# A nanobody against an XRE family transcriptional regulator

The target is an XRE family transcriptional regulator from Bacillota, or possibly one domain of it: MQVYIDLENLLKEKNISKNKVCEACKLQRTQLNNYCKNKVSRIDLTILAKLCDFLECSPNDILKLK

The starting binder is a nanobody (VHH) of 119 residues: QVQLVESGGGLVQAGGSLRLSCAASGYTFSRGNAGWYRQAPGKERELVAGIYGILGTTYYADSVKGRFTISRDNAKNTVYLQMNSLKPEDTAVYYCAAERLTRGSYYYWGQGTQVTVSS

A model of the two together, with the target as the first chain:
């Protein structure tokens, strides 16, 4: 069982560009890319809150199990 | 129905200030995504400033950073753009926008308000 960040699929479903996410959530593009590629072992709860706030979703839409 | 109504545009001399207002009905700015866009003749509409979600995270285009301030008054359901140190390059029609993302990206637009900065 593995927790992963399903952000890339979520952005496709909502038709939102990565640049727009960086603008709305004050993220550097490299930081966002690392989340989308799951090149992280931690997630900042403040960043998660900004993502949910902008994307009008819950943490359950971003953090998944497989 | 979502309706956005801009006001506060006009003619101003370079170095002057204007405050644009955008009042909404059918959309709640305190929990939503809003922004100001502008379009000059012969150019594409561009994002100038945004204010996002309950947290109110703000964004500014580099060309206006330090001169313009986006804010909102939740009691009046109104978003503002305070424009200081205006330049002739700021001359454009300014549009208020609201973005709904619940079921995919969807934009609501106001009618626009003209800002003209004379030298």
């Amino acid at each position: 069982m593995q927790v992963y960040i399903d952000l890339e699929n979520l952005l496709k479903e909502k038709n939102i560009s990565k640049n727009k996410v960086c603008e709305a959530c004050k993220l550097q593009r490299t930081q966002l890319n690392n989340y989308c590629k799951n090149k992280v072992s931690r997630i900042d709860l403040t960043i998660l809150a900004k993502l949910c706030d902008f994307l009008e979703c819950s943490p359950n839409d971003i953090l998944k199990l497989k | 129905q979502v309706q956005l109504v801009e006001s506060g545009g006009g003619l101003v001399q370079a170095g002057g200030s204007l405050r644009l207002s955008c009042a909404a009905s059918g959309y709640t700015f305190s929990r939503g995504n809003a922004g100001w866009y502008r379009q000059a003749p012969g150019k594409e509409r561009e994002l100038v400033a945004g204010i996002y979600g309950i947290l109110g995270t703000t964004y500014y285009a580099d060309s206006v950073k330090g001169r313009f301030t986006i804010s909102r008054d939740n009691a009046k359901n109104t978003v503002y753009l305070q424009m200081n140190s205006l330049k002739p390059e700021d001359t454009a029609v300014y549009y208020c926008a609201a973005e709904r993302l619940t079921r995919g990206s969807y934009y609501y637009w106001g009618q626009g308000t003209q800002v003209t900065v004379s030298s």

Residues are numbered sequentially along each chain, with no antibody numbering scheme. All structures and binding effects described here are predicted, and none has been measured.

The site includes the target's helical residues Lys14, Lys20, Glu23, Ala24, Cys25, Ala49, Lys50, Asp53, Phe54 and Leu55, along with the loop residues Ile16, Lys26 and Glu56. The nanobody meets it with Asn33 in CDR1, residues between 52 and 59 in CDR2, and residues between 99 and 105 in CDR3. Both chains have a Leu55.

Substitutions are always in the binder. Each variant is made from the running best, initially the starting design, and compared with it.

## Around the target's Phe54 and Ile16

What happens when tyrosine 52 is changed to arginine?

The substitution is computed to be strongly unfavorable. In CDR2, Tyr52 donates or accepts a hydrogen bond at the target's Lys20 and rests against its Ala24 and Phe54. With arginine, the binder cannot be placed reliably, so its new contacts are unknown. A flexible, positive side chain probably suits neither the nonpolar surface nor the nearby lysine.

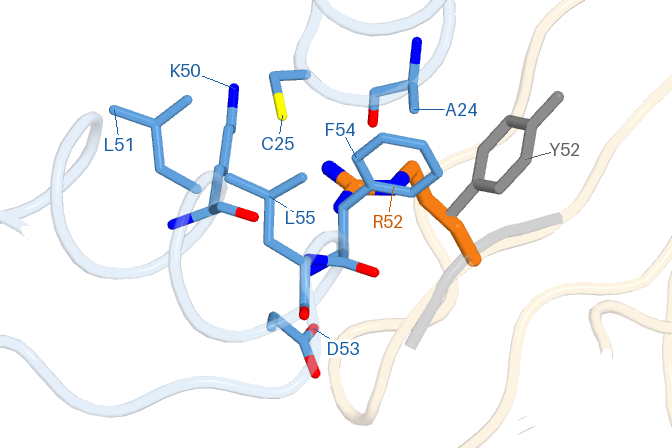
Tyrosine 52 to arginine, overlaid on the earlier pose near target Ala24, Asp53 and Phe54, with the old side chain gray, the new one orange and target residues blue. Dashes in these pictures mark polar contacts in a single prediction; the description keeps to bonds found in a majority of the models.

How does the binder fare with tyrosine 59 to valine and leucine 101 to valine?

Together they are computed to be unfavorable. Leu101 in CDR3 packs against the target's Ile16, Phe54, Leu55 and Glu56, and its backbone bonds to Lys14 and Glu56. The shorter valine keeps all of this except Phe54. In CDR2, Val59 retains the tyrosine's contact with target Glu23 and adds Lys26, while binder Tyr37 and Leu47 newly reach target Lys20 and Glu23. The smaller side chains may fill the interface less well, but either could be responsible.

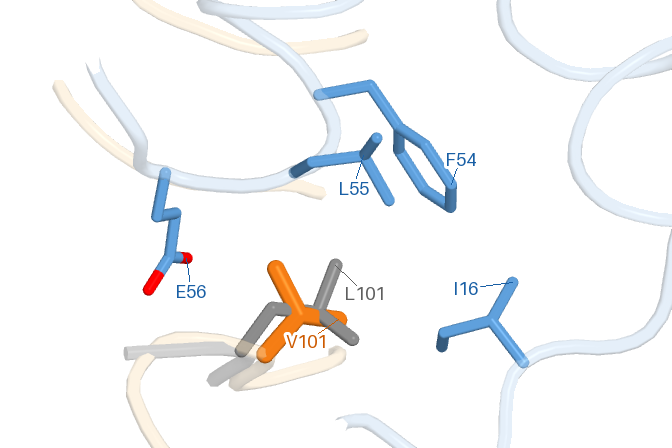
Leucine 101 to valine beside target Ile16, Phe54, Leu55 and Glu56.

What is the effect of leucine 101 to lysine?

This is computed to be highly unfavorable, and no dependable pose emerges. Leucine covers a hydrophobic patch formed by the target's Ile16, Phe54 and Leu55. Burying a charge there would mean stripping water from it, a cost that the neighboring target Glu56 apparently cannot repay.

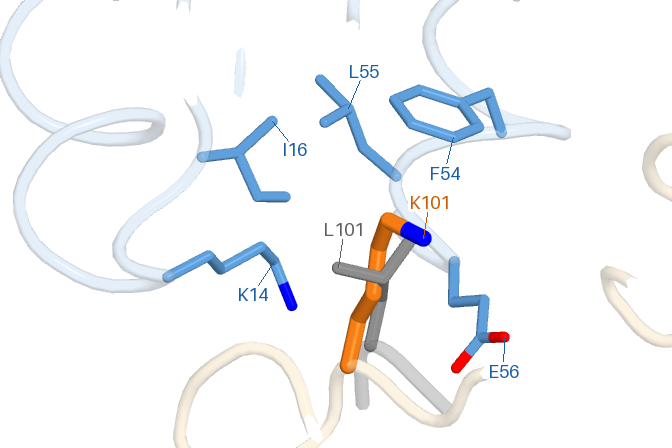
Leucine 101 to lysine near target Lys14, Ile16, Phe54, Leu55 and Glu56.

## The CDR2 and CDR3 contacts

What comes of pairing tyrosine 59 to valine with glycine 104 to aspartate?

The pair is computed to be unfavorable. Val59 still touches target Glu23. Gly104 in CDR3 only grazes target Glu13 and Lys14, and aspartate finds no lasting partner. Binder Tyr37 and Ser105 gain hydrogen bonds, but Thr102 loses its bonds to target Glu56, and binder Leu55 leaves target Ala49. Replacing a flexible glycine may disturb the loop, although Val59, common to both valine variants, could also carry the cost.

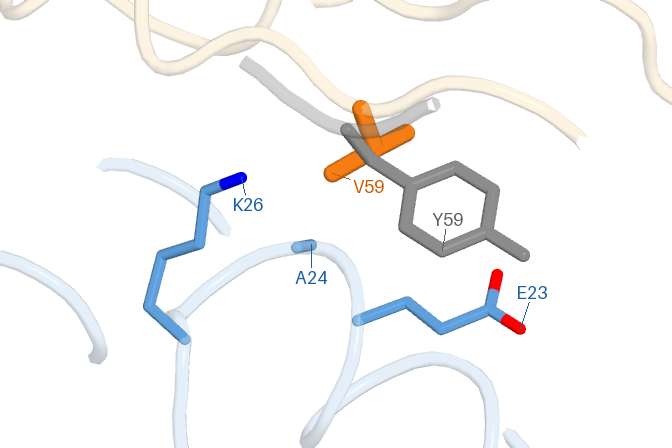
Tyrosine 59 to valine beside target Glu23, Ala24 and Lys26.

How do glycine 53 to serine and threonine 102 to isoleucine behave together?

They are computed to be very unfavorable, leaving the binder's position uncertain. Gly53 in CDR2 lies just within reach of target Asp53, where a side chain might crowd the loop. Thr102 in CDR3 bonds to target Lys14 and Glu56 through its backbone, and to Glu56 through a hydroxyl that isoleucine lacks. The two possible costs cannot be separated.

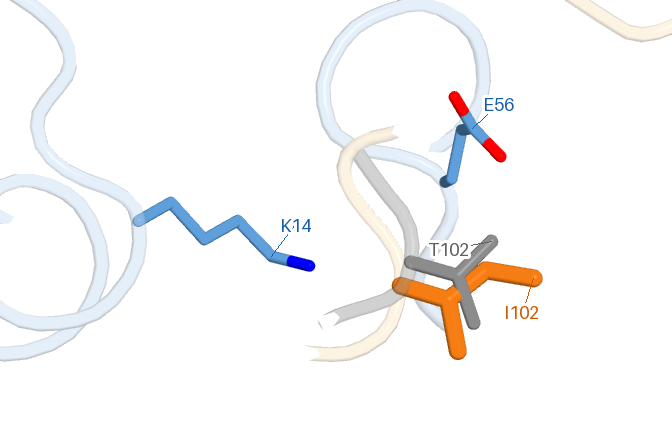
Threonine 102 to isoleucine near target Lys14 and Glu56.

What does tyrosine 52 to tryptophan do?

The larger ring is computed to be unfavorable. It keeps the packing on target Ala24 and Phe54 and extends to Glu23, but gives up the hydrogen bond to Lys20. Binder Thr102 also trades its side-chain bond to target Glu56 for simple packing. Taken with the arginine result, this suggests that the position benefits from both an aromatic ring and a hydroxyl.

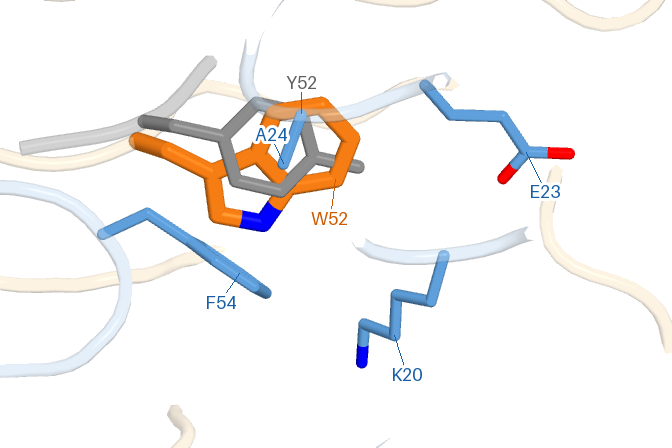
Tyrosine 52 to tryptophan among target Lys20, Glu23, Ala24 and Phe54.

What follows from leucine 55 to tyrosine together with leucine 101 to phenylalanine?

This variant is computed to be unfavorable. In CDR2, Tyr55 reproduces the leucine's packing on target Ala49, Lys50 and Asp53 and its backbone bond to Asp53. Phe101 keeps its backbone bonds and its contact with target Ile16 and Phe54, but no longer packs against target Leu55 or Glu56. Binder Tyr37 and Tyr52 gain contacts with target Lys20. A flat ring may fit the hydrophobic patch less well than a branched chain, though Tyr55 may share the blame.

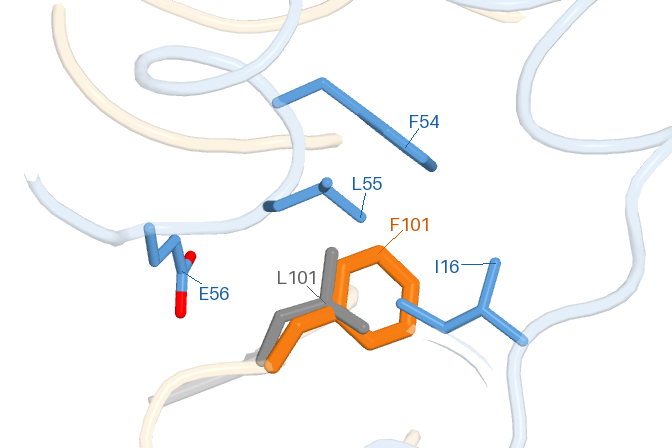
Leucine 101 to phenylalanine beside target Ile16, Phe54, Leu55 and Glu56.

## Near the target's Glu56, Lys26 and Lys20

How does asparagine 33 to histidine, with leucine 101 to isoleucine, compare?

The combination is computed to be favorable, and it becomes the running best. Like asparagine, His33 in CDR1 packs on target Phe54 and bonds to its backbone, but it also forms a hydrogen bond with Glu56. Ile101 preserves the leucine's packing while losing the backbone bond to target Lys14. Binder Gly104 now bonds to the Lys14 backbone, Thr57 reaches target Cys25, and Thr102 lets go of Glu56. Histidine's extra polar contact is a plausible source of the gain, but neither substitution is tested alone.

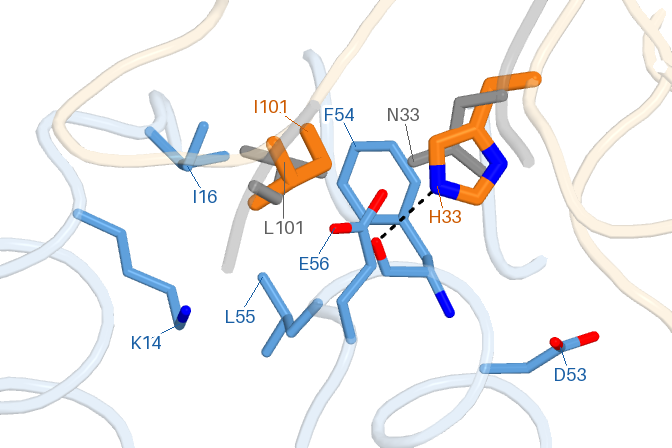
Asparagine 33 to histidine and leucine 101 to isoleucine near target Lys14, Ile16, Phe54, Leu55 and Glu56.

What results from threonine 58 to alanine?

The change is computed to be unfavorable. Thr58 in CDR2 makes a backbone hydrogen bond to target Lys26, whereas Ala58 hardly meets that residue. Alanine has the same backbone groups, so the effect is presumably indirect: threonine's branched side chain may help this strand hold its shape.

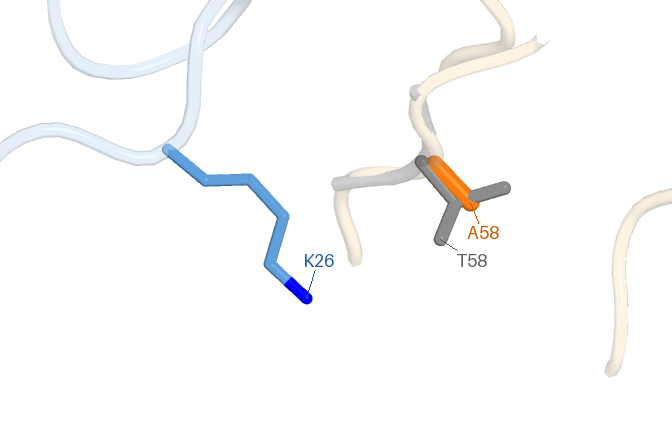
Threonine 58 to alanine beside target Lys26.

And what of serine 105 to leucine?

Leucine is computed to be favorable and is carried forward with His33 and Ile101. In the preceding design, Ser105 in CDR3 only brushes target Lys14, Asn15 and Ile16. Leu105 packs against Ile16 and Lys20, and binder Tyr52 now packs on Lys20 too. A lysine has a long hydrocarbon stem, so leucine probably extends the nonpolar contact across both target residues. The gain comes even though binder Thr58 loses its bond to target Lys26 and Ile101 loses contact with Glu56.

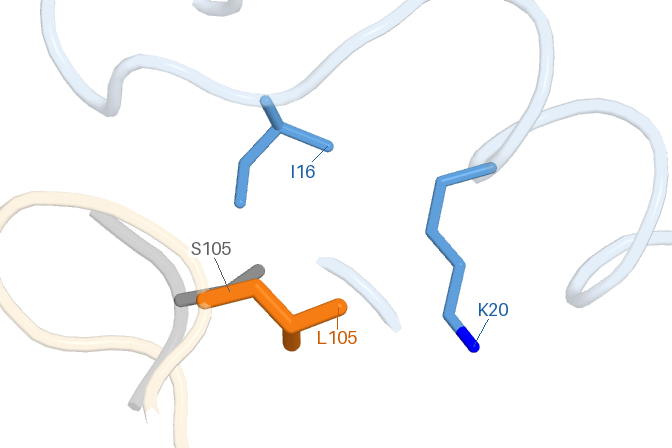
Serine 105 to leucine beside target Ile16 and Lys20.

What happens with threonine 58 to aspartate and isoleucine 101 to lysine?

The result is computed to be strongly unfavorable. Asp58 turns a marginal contact with target Lys26 into a salt bridge. Lys101 still lies against target Ile16 and Phe54 but loses target Leu55, and the backbone bond to target Lys14 passes from binder Gly104 to Leu105. Given the earlier result for lysine alone, a charge on the hydrophobic patch is the likely problem. The value of Asp58 by itself remains unknown.

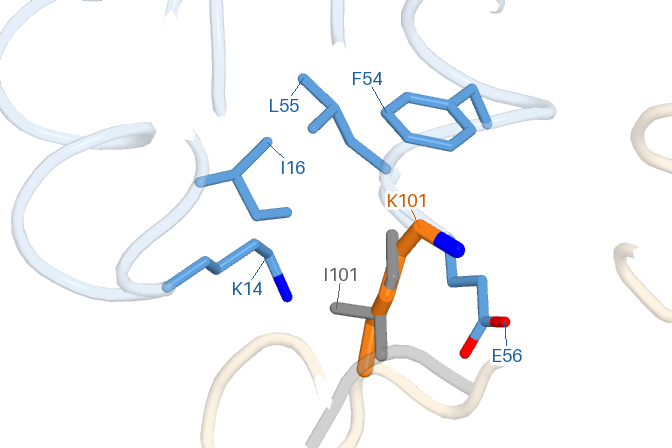
Isoleucine 101 to lysine near target Lys14, Ile16, Phe54, Leu55 and Glu56.

## The surface under CDR2 and the patch under CDR3

What is the effect of leucine 55 to arginine?

Arginine is computed to be highly unfavorable, with no trustworthy model of the complex. Binder Leu55 lies across target Ala49, Lys50 and Asp53 and bonds to Asp53 through its backbone. Although arginine could in principle pair with the aspartate, it would also bring positive charge close to Lys50 and replace a compact nonpolar group. Those costs may dominate.

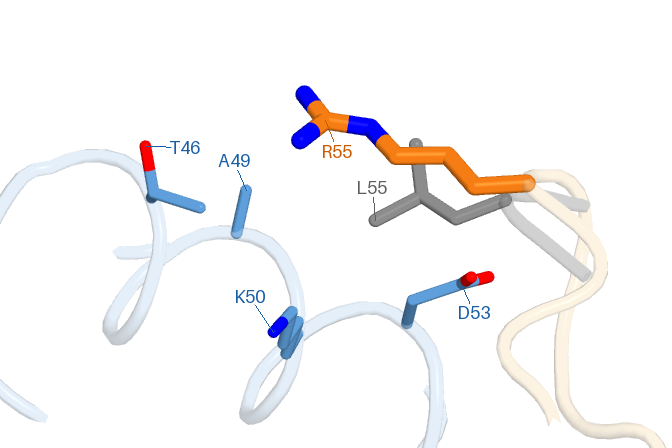
Leucine 55 to arginine, overlaid on the earlier pose near target Thr46, Ala49, Lys50 and Asp53.

How does tyrosine 59 to histidine, with isoleucine 101 to leucine, turn out?

This pair is computed to be favorable, giving a running best with His33, His59, Leu101 and Leu105. His59 packs on target Glu23, as tyrosine does. The restored Leu101 keeps target Ile16 and Leu55 and exchanges contact with Phe54 for Glu56. These small shifts do not clearly explain the gain, and neither substitution can be credited alone.

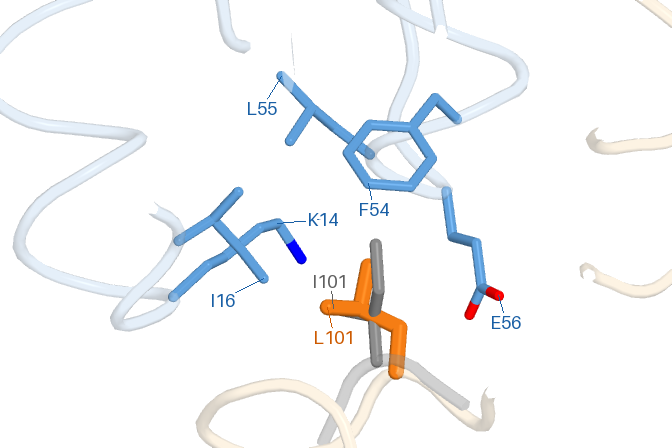
Isoleucine 101 to leucine near target Lys14, Ile16, Phe54, Leu55 and Glu56.

What does threonine 57 to asparagine do?

It is computed to be unfavorable. In the running best, Thr57 in CDR2 nestles against target Cys25, Lys26 and Lys50, while asparagine keeps only Lys50. Binder Thr58 regains its backbone bond to target Lys26, evidently without making up the difference. Threonine's compact, branched shape may fit this spot better than an amide.

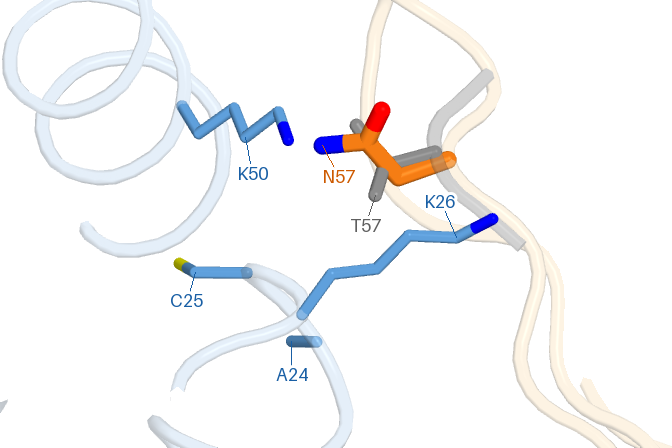
Threonine 57 to asparagine among target Ala24, Cys25, Lys26 and Lys50.

What comes of threonine 57 to leucine combined with leucine 101 to glutamine?

The two are computed to be very unfavorable. Leu57 keeps the threonine's packing partners. Gln101 still touches target Ile16 and Glu56 and adds a hydrogen bond to the Phe54 backbone, but loses target Leu55. Binder Thr58 again bonds to target Lys26, while binder Tyr52 and Leu55 stop packing on target Lys20 and Ala49, respectively. A polar amide on the hydrophobic patch may cost more than its hydrogen bond returns.

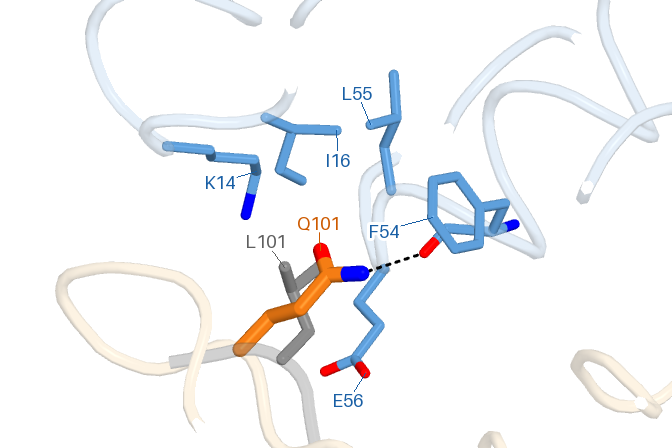
Leucine 101 to glutamine near target Lys14, Ile16, Phe54, Leu55 and Glu56.

How does threonine 57 to leucine fare alone?

It is computed to be unfavorable, though less so than with Gln101, which implies that glutamine adds its own penalty. Leu57 still packs on target Cys25, Lys26 and Lys50, and binder Thr58 regains its bond to Lys26, but binder Leu55 loses target Ala49. The bulkier side chain may nudge CDR2 out of its preferred fit.

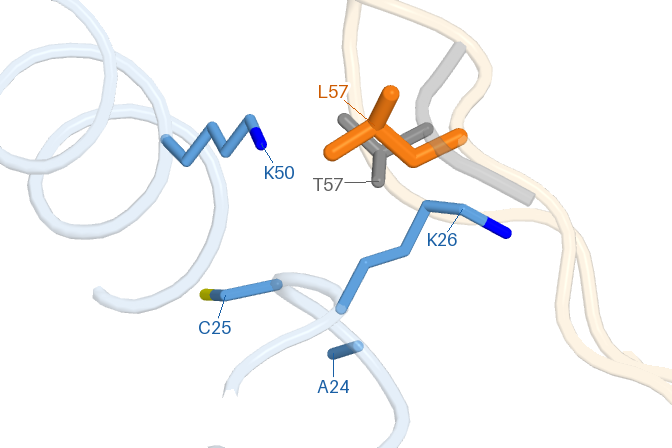
Threonine 57 to leucine among target Ala24, Cys25, Lys26 and Lys50.

## The whole interface

The best design overall carries asparagine 33 to histidine, tyrosine 59 to histidine and serine 105 to leucine, with position 101 back at leucine. It is computed to be far more favorable than the start, and its interface is predicted with confidence.

Its sequence is: QVQLVESGGGLVQAGGSLRLSCAASGYTFSRGHAGWYRQAPGKERELVAGIYGILGTTHYADSVKGRFTISRDNAKNTVYLQMNSLKPEDTAVYYCAAERLTRGLYYYWGQGTQVTVSS

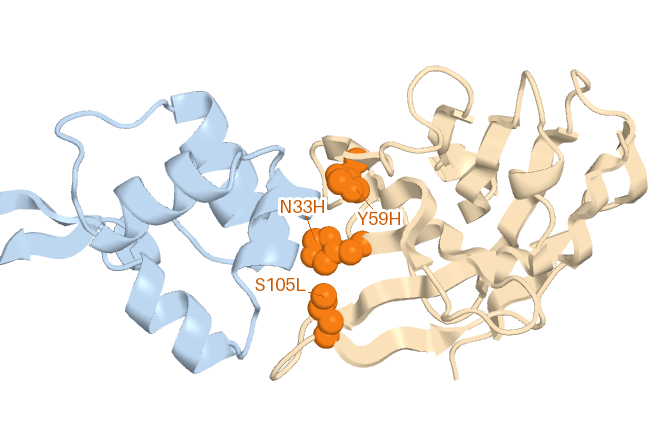
The final complex, with the target pale blue, the binder pale orange and the side chains that differ from the start shown as orange spheres.

The predictions favor branched, nonpolar side chains around the target's Ile16. Leucine or isoleucine at binder position 101 covers Ile16 and target Leu55, and leucine at 105 extends that cover to Lys20. They also favor tyrosine at 52, which packs on target Ala24 and Phe54 while bonding to Lys20, a residue that also forms a salt bridge with binder Glu99.

Along CDR2, the predicted preference is for leucine at 55 and threonine at 57 and 58. Backbone bonds from binder Ile54 and Leu55 to target Asp53, and from Gly104 to target Lys14, complete the modelled interface. Histidine at 33, against target Phe54 and Glu56, and at 59, against Glu23, both belong to favorable pairs, though their individual contributions are unresolved.

The predictions argue most strongly against positive charge at binder positions 52, 55 and 101. They also disfavor glutamine at 101, tryptophan at 52, asparagine or leucine at 57, and alanine at 58. On this target, an added salt bridge or hydrogen bond is not expected to make up for a poor fit to the hydrophobic patch.